Interviewer: A loop tyrosine stands out in this site on pseudaminic acid cytidylyltransferase from Micrococcales, the target of an 80-residue minibinder.

The target sequence is: MGNRVVLIPARGGSTRVPRKNVREFLGRPAISRVIDTVVASGVVDEVVVSTDDAEIADTARAAGANVPFVRPAELADAYTGARPVIQHAIAELGLDADVRLGVCYATAVMVKPRDVVEAERLLEPATVDFVMTVAEFPAPIERALRVRPDGLVEVDDASYLSVRSQDLVPAYHDLGQMYWGTVRAWRTDTPVATARTRAYVMESWRAVDIDTPEDWVRAERLFRADVDG

The starting binder is: NEEELLEYFKEELEEFQERYQEFKEDEDGDEDELQELFKQLQFTMEQFRIKFPGSDDDDVKELLKDFYKLYDDIFFILKE

This is the structural model for those sequences.
Amino acid sequence: MGNRVVLIPARGGSTRVPRKNVREFLGRPAISRVIDTVVASGVVDEVVVSTDDAEIADTARAAGANVPFVRPAELADAYTGARPVIQHAIAELGLDADVRLGVCYATAVMVKPRDVVEAERLLEPATVDFVMTVAEFPAPIERALRVRPDGLVEVDDASYLSVRSQDLVPAYHDLGQMYWGTVRAWRTDTPVATARTRAYVMESWRAVDIDTPEDWVRAERLFRADVDG
Amino acid sequence: NEEELLEYFKEELEEFQERYQEFKEDEDGDEDELQELFKQLQFTMEQFRIKFPGSDDDDVKELLKDFYKLYDDIFFILKE
Repeated sequence: MGNRVVLIPARGGSTRVPRKNVREFLGRPAISRVIDTVVASGVVDEVVVSTDDAEIADTARAAGANVPFVRPAELADAYTGARPVIQHAIAELGLDADVRLGVCYATAVMVKPRDVVEAERLLEPATVDFVMTVAEFPAPIERALRVRPDGLVEVDDASYLSVRSQDLVPAYHDLGQMYWGTVRAWRTDTPVATARTRAYVMESWRAVDIDTPEDWVRAERLFRADVDG
Repeated sequence: NEEELLEYFKEELEEFQERYQEFKEDEDGDEDELQELFKQLQFTMEQFRIKFPGSDDDDVKELLKDFYKLYDDIFFILKE
């Protein structure tokens, strides 16, 4: 196994977008597009898919990824977190502690080859444990609103309504697209955001979560606009 | 005061952890319910960050770590 590995976790059992990891995204399986992106970056020695599902495995192999193990059923249920899945892959692959391990979701269709390269470059193991993709919130979080079940608006802290937006520090959120870390760091249980983690900032319009069928349609429109524009 | 506010967020985290555990134990668990829990968790975590910006206090840092442990688990389940 080379010095730079990307892991793509993709279980078969998603229910909100049925079969989302192999569902066609503008005519090609979403996972196939992500594998192509990671391969096209030119900096990744091995692309590995962790899955419990034979169709996902076949799709991944056809796109050029390795599927050298089957994810155990107990790690593919609806309530197993990322770290056990990542650590299982590290053990199955026998990865050395200094290996740079990227983790990229099968639905991260808005990630481009340049993002893979630039995010990996930010991982400086002497001082940085992880790199995570983030996007800036489009509005100050201090002035966020809640909408009650009866439809009435609530402001959490009205004192911020009089503060100019330019006087508030920009806030960022986890984009959930891609991460880089050393295998040494992934072996800990430290959450990425609370470790020595550097941000790779992506454009806010690429902050498209694909959690519902409506999200899927929106993501396809954004992808088409990006490619055509 | 700061200690009272920190205890408030500790209690909120405990409630989120209990709701998540109930989801995991419910054979009929609905991912839409998990998504709603996640949205509420995200909102609470952003309020925590606003109230404790860049704190060096060990109790604050440990609570933030515990919030992110829960966040990361749920986020992965929903994204994968």

How should I read the comparisons?

Designer: Structures and outcomes alike are model predictions, so experiments might show something different. Each design mutates the reference, meaning the best binder so far.

Interviewer: With glutamine 35 to tryptophan and phenylalanine 76 to leucine, is the design a poorer binder than the start?

Designer: Yes, it is predicted to be poorer. Trp35 still lies against target Arg16 but loses glutamine's hydrogen bond to it. Phe76 fills a target pocket of Pro9, Gly81, Ala82, Val85 and Tyr105, and the smaller leucine no longer reaches Pro9 or Val85. Either loss could matter.

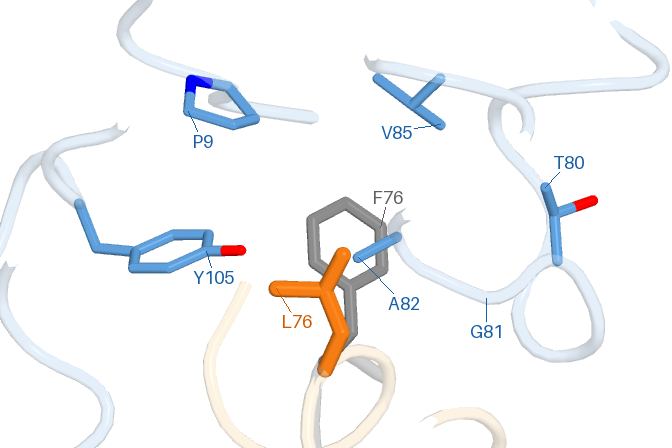
Phenylalanine 76 to leucine, old side chain gray and new orange, with target residues including Pro9, Val85 and Tyr105 in blue. These views use one predicted model apiece and draw its polar contacts as dashes; the description keeps to bonds found in a majority of the models.

Interviewer: Is binding better after phenylalanine 23 to tyrosine and isoleucine 50 to valine, or not?

Designer: Better, by prediction, and this becomes the reference. Tyr23's added hydroxyl allows a hydrogen bond to the backbone of target Ala78, and the residue rests against target Tyr79. Val50 keeps isoleucine's contacts with target Ile141, Glu142 and Tyr160. The visible gain is at 23, though the mutations aren't separated.

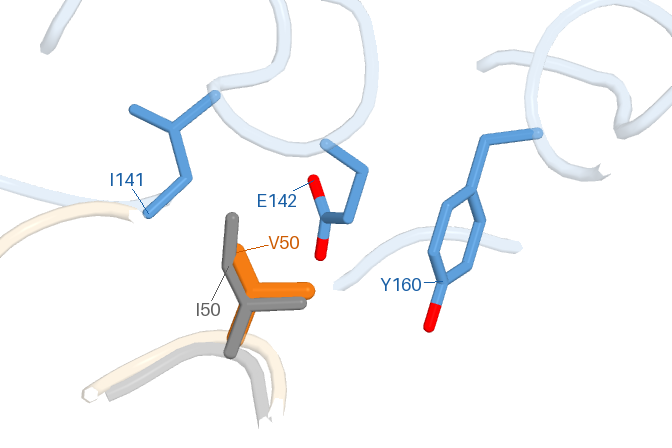
Isoleucine 50 to valine, beside target Ile141, Glu142 and Tyr160.

Interviewer: With glutamate 31 to asparagine and phenylalanine 76 to tryptophan, does the binder become less sticky?

Designer: Yes, less sticky in the model. Asn31 lacks the charge for glutamate's salt bridge to target Arg11. Trp76 keeps the pocket contacts and adds a hydrogen bond to target Thr80's backbone. The lost bridge or the bulkier ring might be responsible.

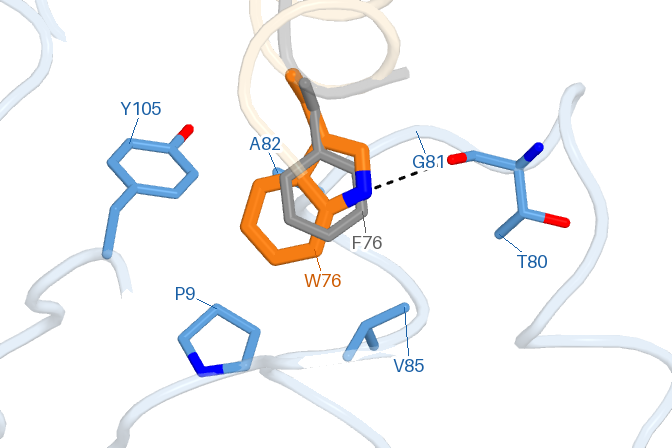
Phenylalanine 76 to tryptophan, among target Pro9, Thr80, Val85 and Tyr105.

Interviewer: Does the design with arginine 49 to alanine and glutamate 80 to aspartate bind less or more avidly?

Designer: Equally avidly, as computed, so the reference stays. Ala49 gives up a hydrogen bond to target Tyr172's backbone. Asp80, shorter but still acidic, keeps the salt bridges to target Arg11 and Arg71.

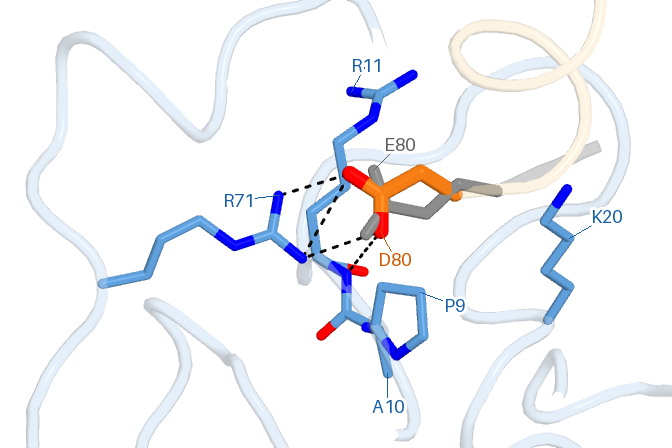
Glutamate 80 to aspartate, near target Ala10, Arg11 and Arg71.

Interviewer: Do arginine 49 to methionine and leucine 78 to tryptophan make a poorer binder?

Designer: Yes, a poorer one is predicted. Met49 also drops the bond to target Tyr172, while Trp78 retains its backbone bond to target Lys20 and gains nothing. Elsewhere, binder Tyr23 loses its bond to target Ala78, and binder Glu31 its bridge to target Arg11, suggesting a wider disturbance.

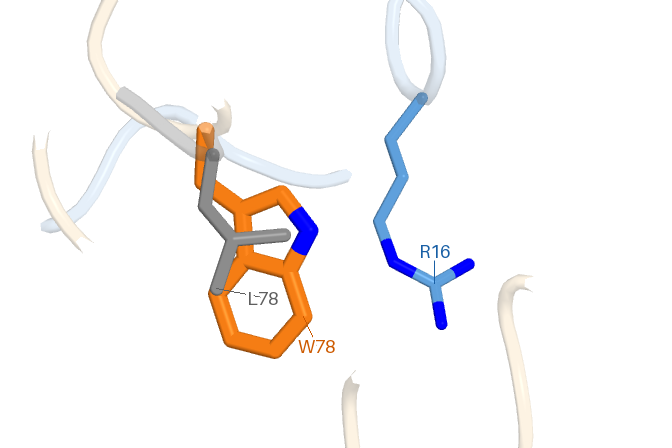
Leucine 78 to tryptophan, shown with target Arg16.

Interviewer: Does binding improve after glutamate 27 to glycine and glutamate 31 to leucine?

Designer: It improves in the model, and both carry forward. Gly27 makes a backbone hydrogen bond to target Tyr79, replacing one from binder Asp26, perhaps because glycine lets the loop bend more freely. Leu31 lies against target Arg16, giving up glutamate's polar links to target Arg11 and Thr15, so those appear dispensable.

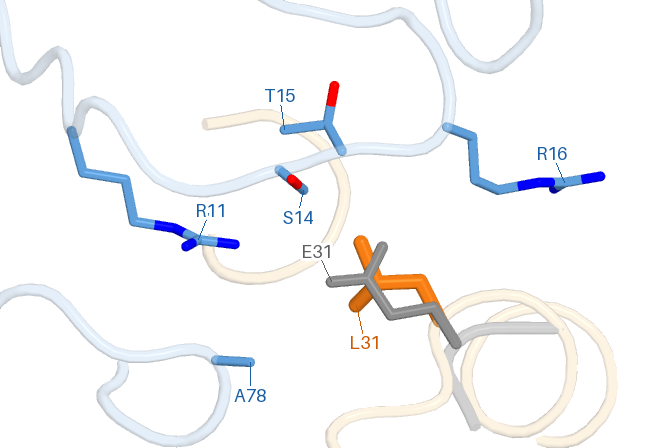
Glutamate 31 to leucine, beside target Arg11, Thr15 and Arg16.

Interviewer: With glutamine 47 to arginine and glutamate 80 to aspartate, is the binder less sticky?

Designer: No, it is expected to be equally sticky, and neither is kept. Arg47 gains a salt bridge to target Asp156, and Asp80 one to target Arg11, but binder Lys79 loses its bridge to target Asp209. These changes may offset each other.

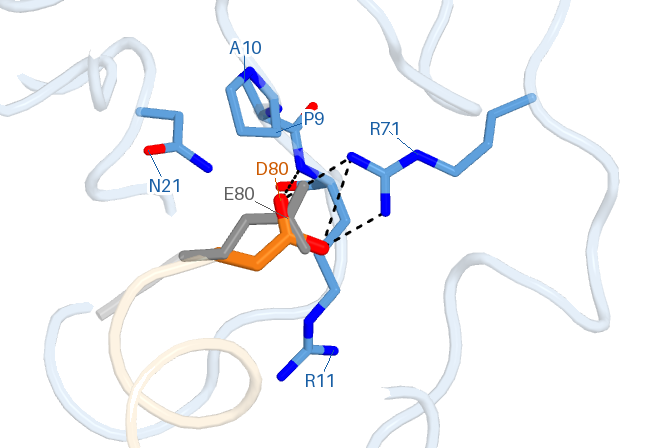
Glutamate 80 to aspartate, with target Arg11, Asn21 and Arg71.

Interviewer: Take phenylalanine 75 to glutamine with glutamate 80 to aspartate. Does that bind less or more avidly?

Designer: More avidly, by prediction, giving a new reference. Phe75 leans on target Tyr105 and Gly176, whereas Gln75 hydrogen-bonds to target Asp174 and Tyr179, polar partners that plausibly suit an amide. Binder Tyr71 also gains a bond to that aspartate, and Asp80 again bridges to target Arg11. Earlier Asp80 designs come out level, which hints at Gln75 or the combination, but neither mutation appears alone.

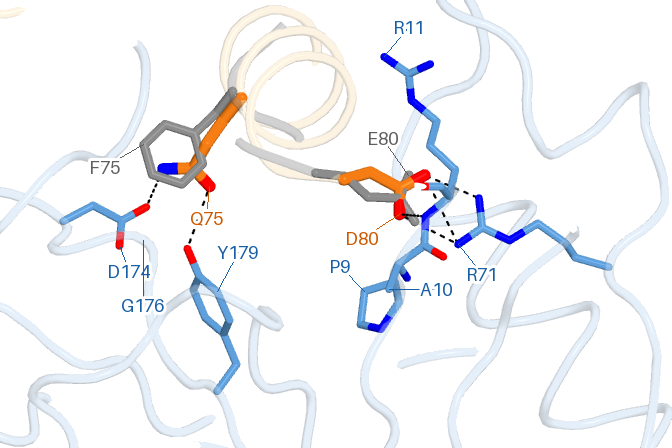
Glutamate 80 to aspartate and phenylalanine 75 to glutamine, with target Arg11, Arg71, Asp174 and Tyr179.

Interviewer: Is the design with aspartate 72 to leucine and phenylalanine 76 to methionine a poorer binder?

Designer: Yes, far poorer in the prediction. Leu72 trades a hydrogen bond to target Val192's backbone for contact with target Pro191. Met76 touches the same pocket residues, though a flexible chain may fill the space less well than a ring. Binder Asp28 and Gly29 also lose backbone bonds to target Tyr79, so the cause is hard to place.

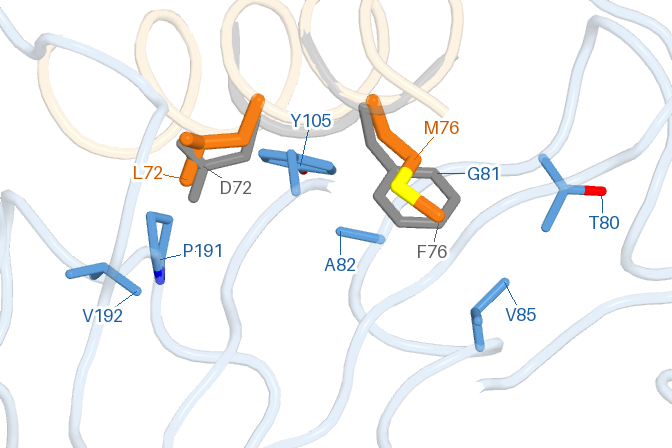
Phenylalanine 76 to methionine and aspartate 72 to leucine, with target Val85, Tyr105, Pro191 and Val192.

Interviewer: Is binding better after glycine 29 to tryptophan and isoleucine 77 to tryptophan, or not?

Designer: No, computed binding is worse. Trp29 loses glycine's backbone bond to target Tyr79, and Trp77 leaves target Ala78, Tyr79 and Thr80 for Thr15. Binder Tyr23 and Gly27 also let go of the Tyr79 loop. Large rings may not fit this close arrangement.

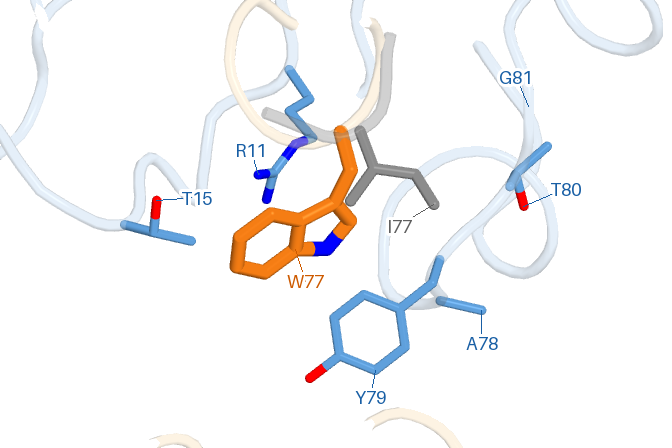
Isoleucine 77 to tryptophan, near target Thr15, Ala78, Tyr79 and Thr80.

Interviewer: Do glutamate 46 to arginine and lysine 65 to isoleucine make the binder less sticky?

Designer: No, equally sticky as modelled, so the reference holds. Position 46 touches target Phe137 with either charge. Ile65 keeps target Pro191 and adds Thr194, while binder Arg49 loses its bond to target Tyr172.

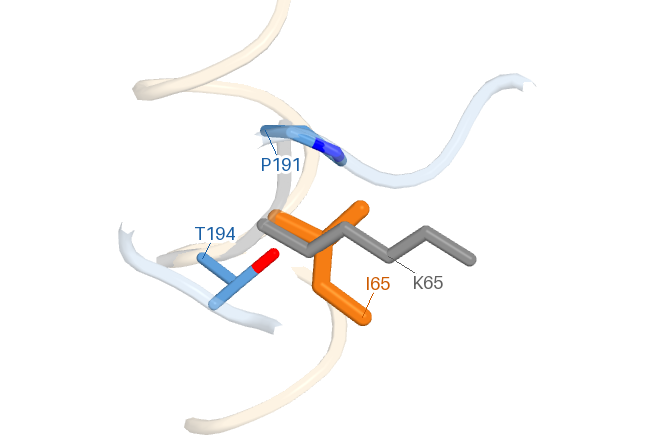
Lysine 65 to isoleucine, beside target Pro191 and Thr194.

Interviewer: And with glutamate 46 to arginine and tyrosine 68 to phenylalanine, does it bind less or more avidly?

Designer: About as avidly, the model says, and neither is adopted. Arg46 again meets target Phe137. Phe68 covers target Pro191, Ala193 and Thr194 just as tyrosine does, suggesting the hydroxyl adds little.

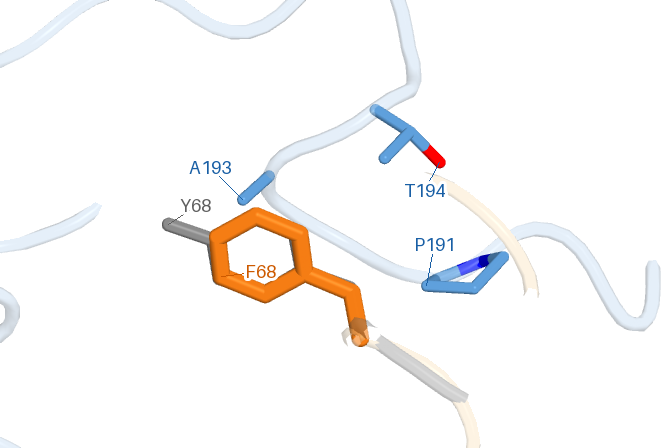
Tyrosine 68 to phenylalanine, with target Pro191, Ala193 and Thr194.

Interviewer: Do phenylalanine 43 to tyrosine and isoleucine 77 to leucine give a poorer binder than the reference?

Designer: Yes, poorer by prediction. Tyr43 stays against target Arg146 and adds a hydrogen bond to target Asp156. Leu77, however, loses contact with target Ala78 and its backbone bond to target Arg11, while binder Asp28 and Gly29 lose their bonds to target Tyr79. Isoleucine's shape may suit this spot better than leucine's or tryptophan's.

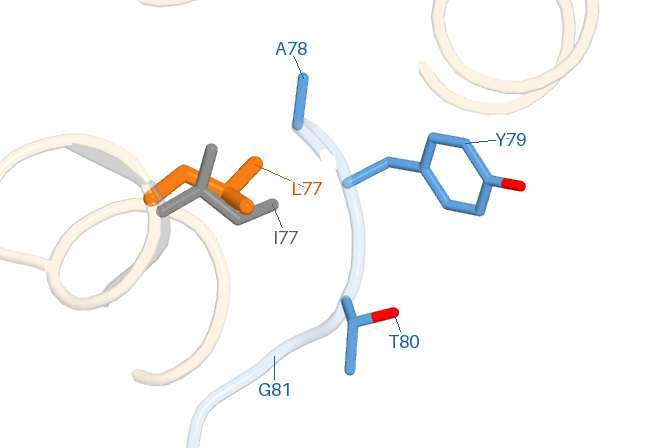
Isoleucine 77 to leucine, beside target Ala78, Tyr79 and Thr80.

Interviewer: Is binding better after glutamine 47 to arginine and lysine 65 to isoleucine?

Designer: Not better; predicted binding is about unchanged, and the reference stays. Arg47 exchanges glutamine's hydrogen bonds to target Arg146 and Asp156 for a salt bridge to Asp156 and a bond to target Ile141's backbone, possibly an even trade. Ile65 again reaches target Thr194.

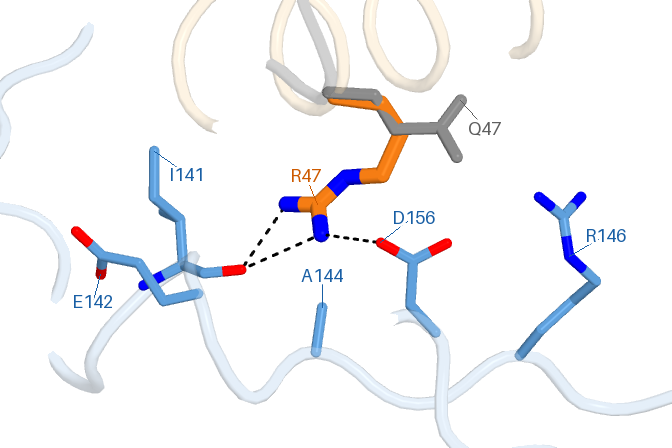
Glutamine 47 to arginine, among target Ile141, Arg146 and Asp156.

Interviewer: With tyrosine 8 to phenylalanine and glutamine 47 to arginine, does the binder become less sticky?

Designer: No, it is computed to be equally sticky, and neither carries forward. Position 8 has no lasting contact with the target in either form, and Arg47 makes the same exchange as before.

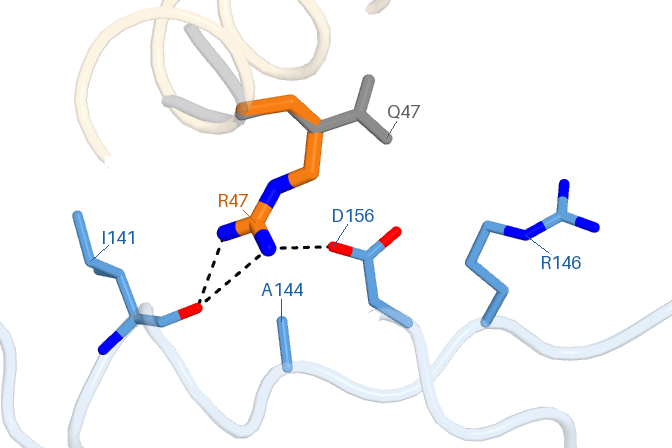
Glutamine 47 to arginine, with target Ile141, Ala144, Arg146 and Asp156.

Interviewer: Which design is best overall?

Designer: The one combining phenylalanine 23 to tyrosine, glutamate 27 to glycine, glutamate 31 to leucine, isoleucine 50 to valine, phenylalanine 75 to glutamine and glutamate 80 to aspartate. It is predicted to bind far better than the start, with a confidently modelled interface.

Its sequence is: NEEELLEYFKEELEEFQERYQEYKEDGDGDLDELQELFKQLQFTMEQFRVKFPGSDDDDVKELLKDFYKLYDDIQFILKD

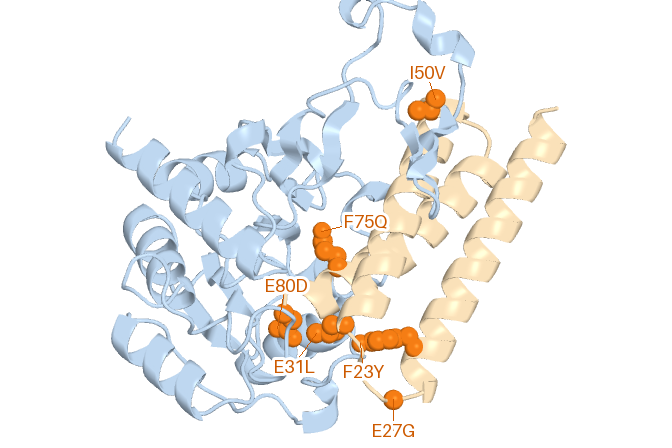
The final complex, target pale blue and binder pale orange, with side chains that differ from the start as orange spheres.

Interviewer: So what does this target want from a binder?

Designer: The mutations come in pairs, so preferences at single positions are inferences. The predictions favor enclosing the target's Tyr79 loop with binder Tyr23, Ile77 and the backbone of residues 27 to 29, with glycine at both ends of that stretch. They favor phenylalanine at 76 in the neighboring pocket and leucine at 31 against target Arg16.

For polar contacts, they favor an amide at binder position 75 facing target Asp174 and Tyr179, aspartate at 72 for target Val192's backbone, and an acid at 80 for target Arg11 and Arg71. Binder positions 46, 47, 65 and 68 appear tolerant of the replacements tried. The predictions argue against replacing binder Phe76 or Ile77, adding bulk at 29 or 78, and gaining a contact elsewhere while loosening the hold on the target's Tyr79 loop.